A histidine at the end of a β-strand, just ahead of a short helical stretch rich in proline and leucine, marked the binding site on this alpha/beta hydrolase from Nocardia. The binder was a nanobody, numbered here sequentially along its chain and not by an antibody scheme. All structures and outcomes came from computer prediction, and none was measured in an assay.

Target sequence: MYFEEFDSPGALSLDTAEALHDVAGRYSSTIVITANAHSVHAPLLPLCWEDLGIDAGTTVTVTADNGHYPPDIEDRRALGEFVSRFRQLTAPGAR

Starting nanobody: QVQLVESGGGMVQPGGSLRLSCAASGFTFEKYFMSWVRRAPGKGPEWVSTISRDGSKTNYADSVKGRFTISRDNAKNTLYLQMNSLKPEDTALYYCAAFETDSAEDHWGQGTQVTVSS

Computed backbone of the complex, before any changes:
């Protein structure tokens, strides 16, 4: 099992939840997002993203496990892409 | 013993329809979010659709929106996928899966084959 813990750059929205669901769906890995003592499997994000209560500065933990294509390597790739996309999608607009 | 058993797969021509069922036992069905996931030959999994515990909320992959409908009957412990306007790219092994929030627990079926070809 691989994980990353980070502070979210910003809030989730339905659009960002759907985009993250699509990223996770490219992998056989089980991806779980935890924030504010709530955990949501990535496939549930479009329906449950509000339960996580993610805003700017919220501590988020993402885990990836049980990937098969190939074992271990897939989980690291899935986790890396998911977290990178999460940060990109929740980053403040103007820089 | 937790079991998810898919059925209703088969061979169908492009443009045809199929209805998949997933019979659940060994757990409290209405406490779980349910999903359909498919795996095409030589490809990774694709999350097709997800439905909330009471059936009031649904989500679909863009590739199936407008053609597929997820539903559930909590009195019968059964999940459904109505697949219309089927295309060759819908050919895959279709699994049902159950997820609970605030838990890492998940349950998976063995899958039912859908083949769309002339």

In the starting model, the nanobody's F33 (CDR1), T50 and N59 (CDR2) covered the target's helical stretch at L44, P46, L47 and C48. In CDR3, F99 lay against target H41 and L44, while D102 hydrogen-bonded to target H38 and S39. The framework also took part, with R39 meeting target Y69, P45 meeting target Y27 and S28, and W47 meeting target G25 and P43. This design was the first lead.

Round 1 made S103L in CDR3, where serine only grazed target H41. The predicted affinity conferred by S103L trailed that of the current lead. No reliable binding pose emerged, so contacts could not explain the loss.

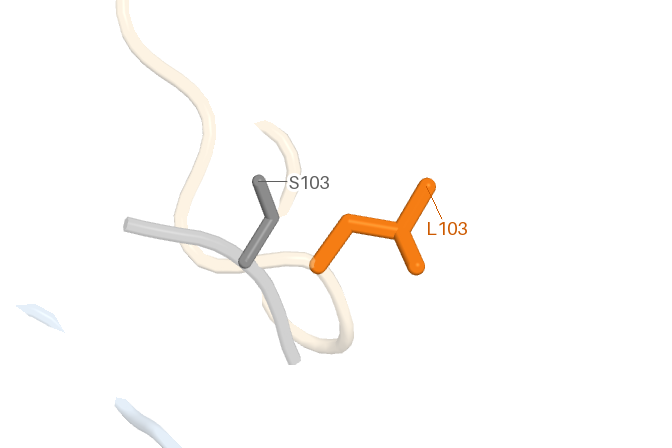
S103L in close-up, with the old side chain gray and the new one orange; target residues, blue elsewhere, are too distant to appear. In every panel, a dashed line is a polar contact in that particular model; some don't hold up in repeat predictions, and the text doesn't count them.

Round 2 combined F33M+F99H+A104T. F33 had rested on target L44, L47 and C48, F99 on target H41 and L44, and A104 of CDR3 had brushed that same histidine. For this combination, predicted binding was much lower. The variant could not be placed with confidence. Replacing two phenylalanines with a flexible chain and a more polar ring may have weakened the cover over the target's leucines.

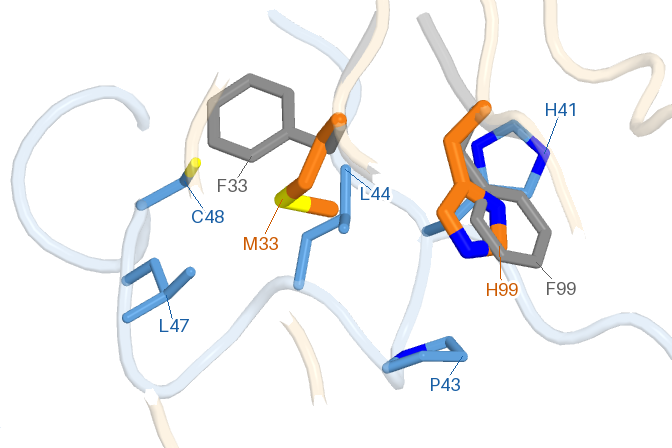
F33M+F99H overlaid on the earlier pose, with target H41, P43, L44, L47 and C48.

Round 3 tested F99L alone, replacing the ring that lay on target H41 and L44. Under F99L, the modelled affinity moved upward, and the variant became the current lead. Leucine kept both contacts, and the backbone of binder S103 gained a hydrogen bond to target H41. A smaller but still hydrophobic side chain probably let CDR3 settle closer to the strand.

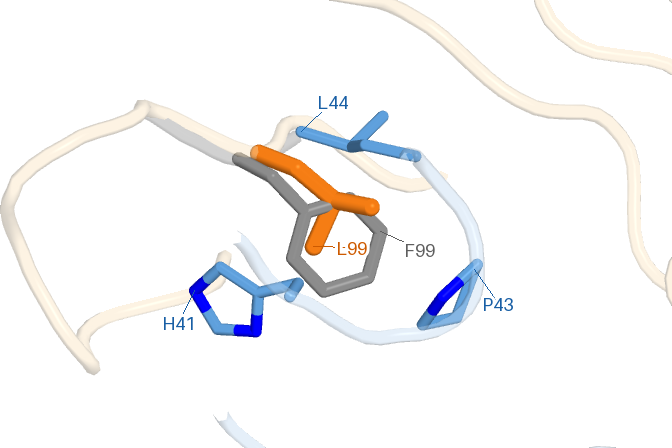
F99L beside target H41, P43 and L44.

Round 4 introduced K57S+L99Q+S103R. K57 in CDR2 had skimmed target L47, L99 had covered target H41 and L44, and S103 had made the backbone bond to H41. The computed affinity of this variant fell far behind that of the current lead. No dependable pose was found. A polar amide would be a poor partner for target L44, although either of the other mutations could have contributed.

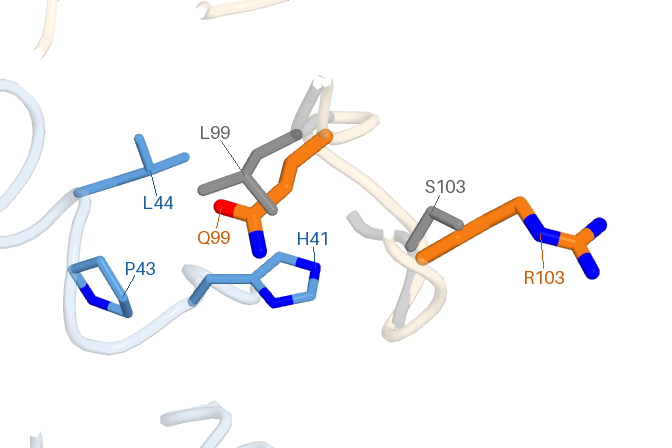
L99Q+S103R overlaid on the earlier pose, with target H41, P43 and L44.

Round 5 tried E30S+K57R+L99Y. E30 in CDR1 had no lasting target contact, K57 lay at the edge of target L47, and L99 sat on target H41 and L44. For these mutations, expected binding was much weaker. S30 remained out of contact, R57 packed against target L47 and bonded to its backbone, and Y99 added target P43 to its neighbours. Binder D106 also gained a hydrogen bond to target T30. These added contacts did not explain the loss, though tyrosine may have been too bulky or polar for its place.

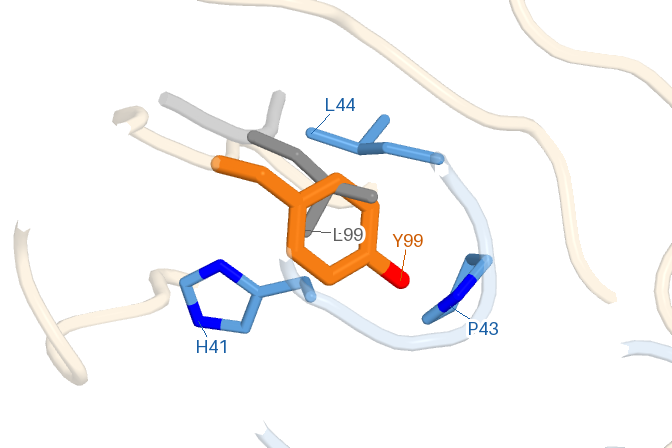
L99Y among target H41, P43 and L44.

Round 6 paired N59L+D106I. N59 had leaned on target P46, while D106 in CDR3 made only glancing contact with target T30 and H41. Under this pair, predicted affinity rose, and both mutations were carried forward. L59 spanned target P46 and L47, and I106 packed against target H41. Binder K57 settled onto target L47 as binder T50 left it, and binder T101 reached target C48. Nonpolar side chains plausibly suited these ring and leucine surfaces better, but neither mutation was tested alone.

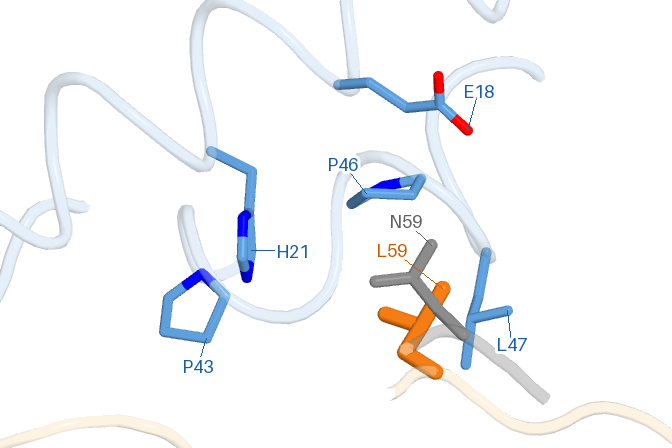
N59L with target E18, H21, P43, P46 and L47.

Round 7 made F33L+K57L+I106N. F33 had covered target L44, L47 and C48, K57 had rested on target L47, and I106 on target H41. The modelled affinity conferred by the three trailed that of the current lead by a wide margin. The pose was uncertain. Losing the broad ring at 33 or the hydrophobic side chain at 106 could have cost packing, and a role for position 57 could not be excluded.

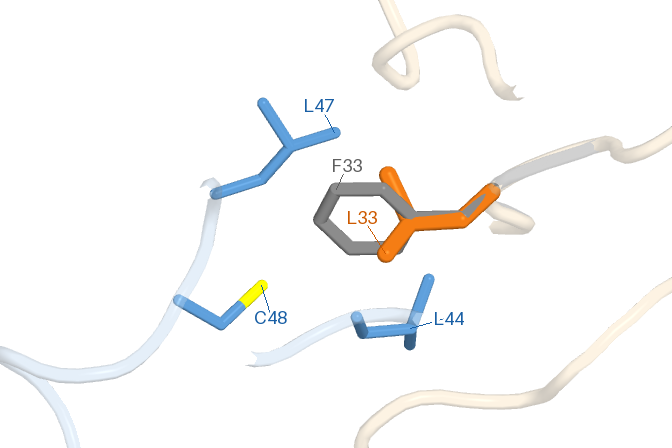
F33L overlaid on the earlier pose, with target L44, L47 and C48.

Round 8 brought F33M+L99W. The two old residues shared target L44, with F33 also touching target L47 and C48, and L99 target H41. For F33M+L99W, computed binding was far lower. No trustworthy complex resulted. Tryptophan may have crowded the histidine, or methionine may have covered the helix less well than a flat ring.

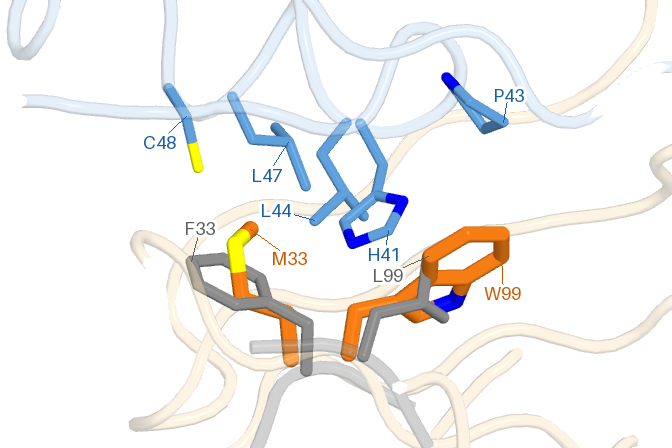
F33M+L99W with target H41, P43, L44, L47 and C48.

Round 9 tested L59G+L99V, changing the leucines that met target P46 and L47, and target H41 and L44, respectively. Under these mutations, expected affinity dropped steeply. The model gave no firm placement. Glycine removes the side chain and valine shortens it, so both positions may have fallen short of their hydrophobic partners.

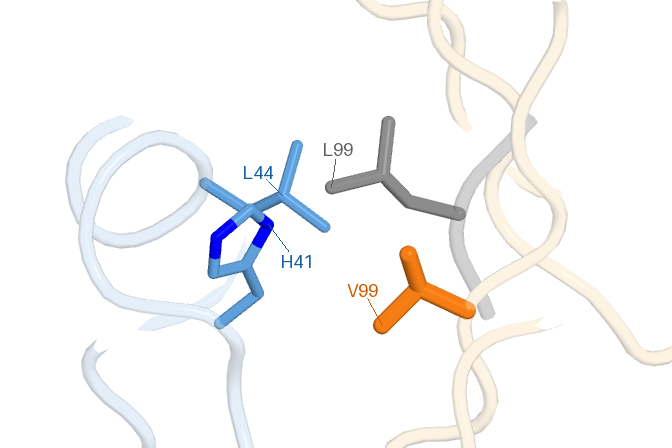
L99V beside target H41 and L44.

Round 10 combined T58I+E100L+A104P. T58 in CDR2 had no consistent target contact, while in CDR3, E100 grazed target H41 and A104 grazed target T30, V32 and H41. The predicted affinity conferred by this set exceeded that of the current lead, and all three mutations were kept. Their contacts were light: I58 with target L47, L100 with target H41 and L44, and P104 with the same partners as alanine. In the framework, R39 regained packing against target Y69, and P45 against target Y27. The benefit may have been indirect, perhaps through the shape of CDR3, since proline restricts the backbone.

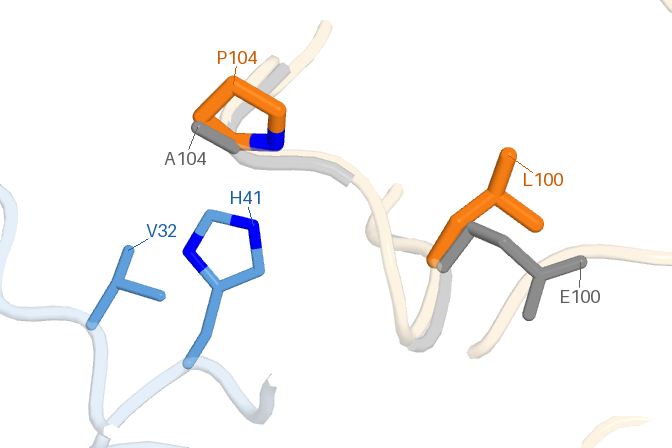
E100L+A104P with target V32 and H41.

Round 11 made the single mutation K57W, where lysine had lain along target L47. For K57W, modelled binding was much lower. No reliable pose remained. Lysine offers a slim, flexible hydrocarbon stem with a tip that can stay in water, and a rigid indole presumably could not fit in the same way.

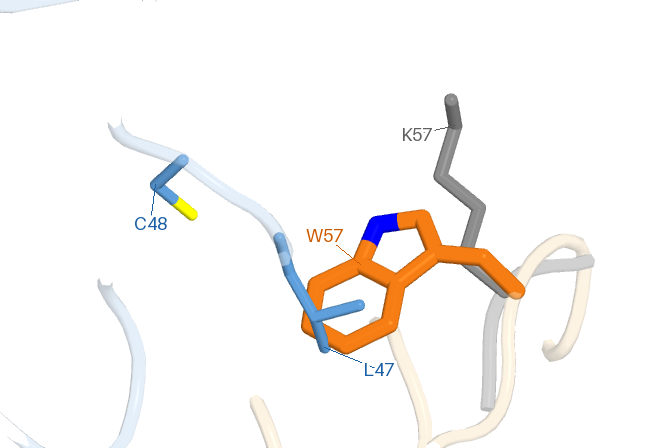
K57W overlaid on the earlier pose, with target L47 and C48.

Round 12 tried L100G, at a leucine that only brushed target H41 and L44. Under L100G, computed affinity moved sharply downward. Glycine kept those faint contacts, but neighbouring binder T101 lost its packing against target C48. This suggested that the side chain at 100 supported the loop, which glycine would leave more flexible.

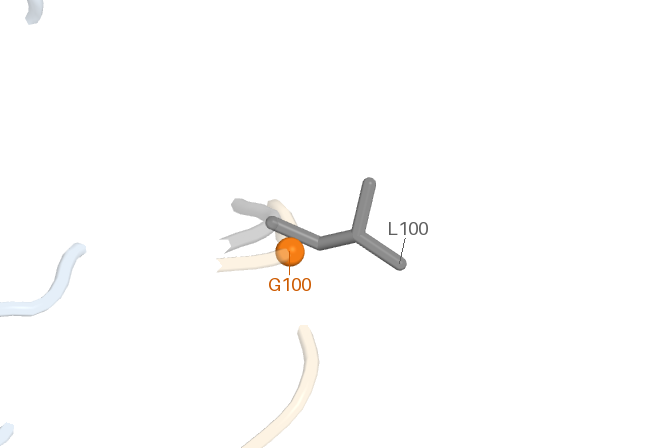
L100G, with no target residue near enough to be drawn.

Round 13 introduced I58T+L99F+P104N. I58 had skimmed target L47, L99 had sat on target H41 and L44, and P104 had lightly touched target T30, V32 and H41. The expected affinity of this variant lay far below that of the current lead. T58 lost contact, N104 grazed only target H41, and F99 reached target P43 as well as H41 and L44. Binder W47 left target P43 and met target H21, binder P45 left target Y27, and the backbone of binder K43 bonded to target Y69. The ring at 99 may have displaced the framework, though the loss of proline could also have mattered.

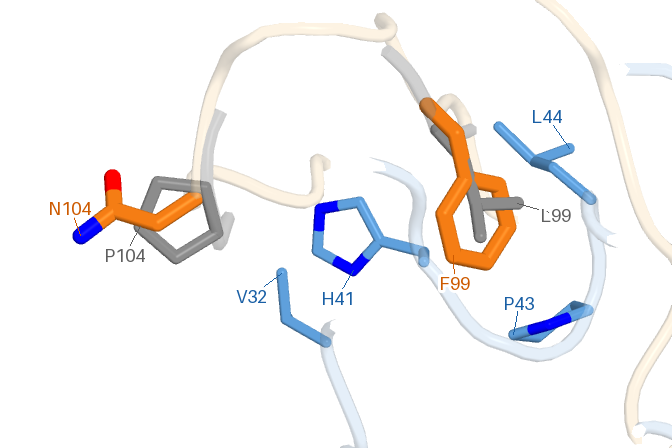
L99F+P104N with target V32, H41, P43 and L44.

Round 14 tested K57R+L99W+T101I. K57 had packed against target L47, L99 against target H41 and L44, and T101 against target C48. For this trio, predicted binding was far weaker. R57 kept its packing and bonded to the backbone of target P46 and L47, I101 stayed on target C48, and W99 extended to target P43. Binder W47 again traded target P43 for H21, and the framework lost packing against target Y27 and Y69. The repetition supported the inference that a large ring at 99 disturbed the seating of the framework.

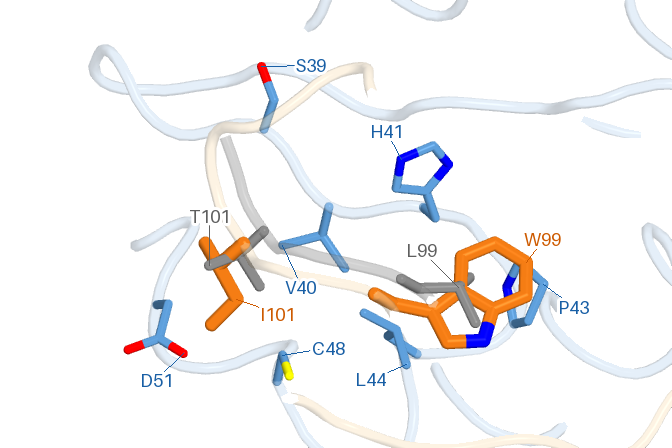
L99W+T101I with target residues including H41, P43, L44 and C48.

Round 15 made L100S, again replacing the leucine at the fringe of target H41 and L44. Under L100S, modelled affinity fell a long way. Serine grazed only the histidine, binder T101 lost target C48, and binder D102 lost hydrogen bonds to the backbone of target S39. As with glycine, a small residue at 100 seemed unable to hold its neighbours in place.

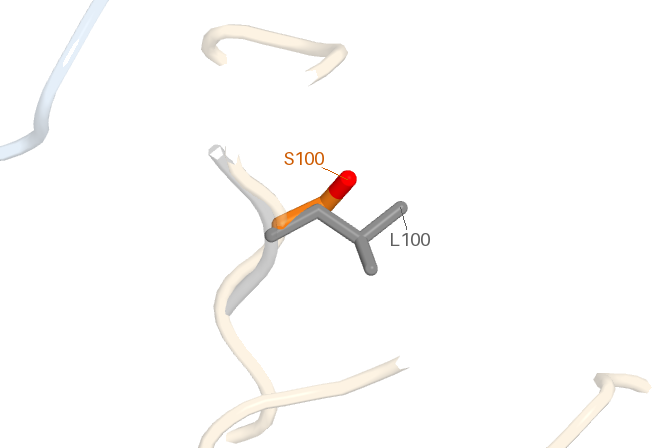
L100S, with no target residue within drawing distance.

Round 16 paired T101N+D102L. T101 had rested on target C48, and D102 had bonded to target S39 through both backbone and side chain. The computed affinity conferred by the pair lagged far behind that of the current lead. The complex could not be modelled with confidence. A leucine side chain cannot hydrogen-bond to the strand, which offered a likely cause, although the more polar residue at 101 may have shared the blame.

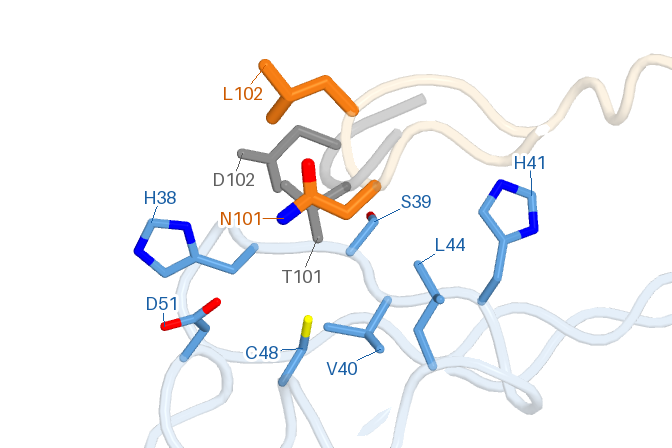
T101N+D102L with target residues including H38, S39, H41 and C48.

Round 17 tried K57L+P104H. K57 had lain on target L47, and P104 had brushed target T30, V32 and H41. For K57L+P104H, expected binding was lower. The nanobody adopted a different pose, with L57 against target N66 and H104 hydrogen-bonded to target D22. These new partners probably reflected a weakening of the original arrangement, which could not be assigned to either mutation.

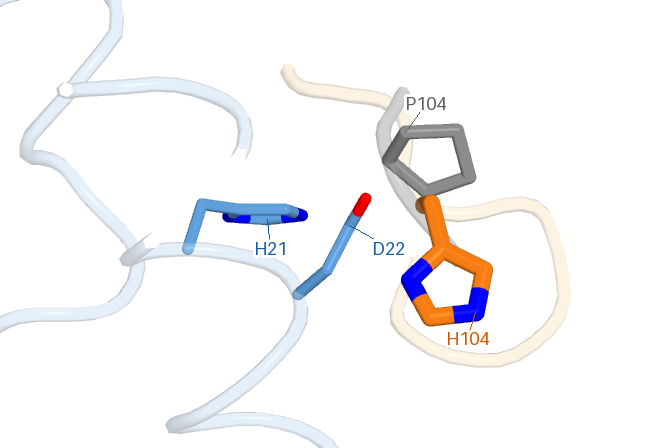
P104H with target H21 and D22, the earlier binder overlaid on the new pose.

The best design overall was the lead from round 10, carrying T58I+N59L+F99L+E100L+A104P+D106I. Its predicted binding was far better than that of the starting nanobody, and its interface was modelled with confidence.

Final nanobody: QVQLVESGGGMVQPGGSLRLSCAASGFTFEKYFMSWVRRAPGKGPEWVSTISRDGSKILYADSVKGRFTISRDNAKNTLYLQMNSLKPEDTALYYCAALLTDSPEIHWGQGTQVTVSS

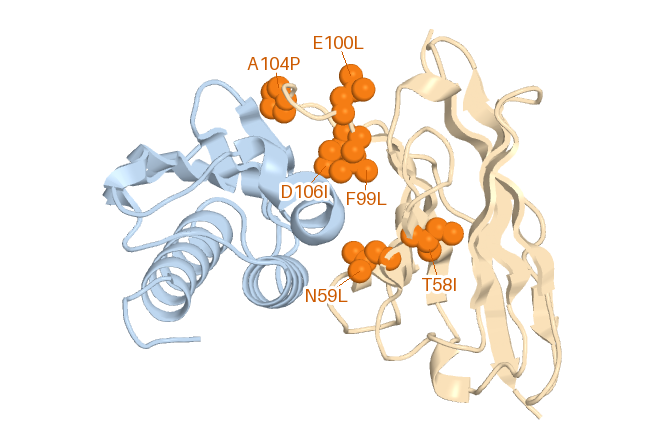
The whole final complex, with the target pale blue, the binder pale orange and side chains that differ from the start as orange spheres.

Taken together, the predictions favored a hydrophobic cover of well-matched size over the target's histidine and helical stretch. Binder F33 lay over target L44, L47 and C48, binder L59 over target P46 and L47, binder L99 against target H41 and L44, and binder I106 on target H41. At the rim, the binder's slender K57 met target L47, and its T101 met target C48. The strand called for hydrogen bonds, from binder D102 to target S39 and from the backbone of binder S103 to target H41. Framework R39, P45 and W47 completed the interface on target Y69, Y27 with S28, and P43, respectively, while binder L100, and perhaps P104, appeared to shape CDR3.

The clearest things to avoid in the binder, each shown by a single mutation, were tryptophan at 57, glycine or serine at 100, leucine at 103, and phenylalanine in place of leucine at 99. Other aromatic, polar or shorter residues at 99, and replacements of F33 or D102, were disfavored too, though only in combination with other mutations. The predictions favored side chains that fitted while leaving CDR3 and the framework seated, even over larger ones that touched more of the target.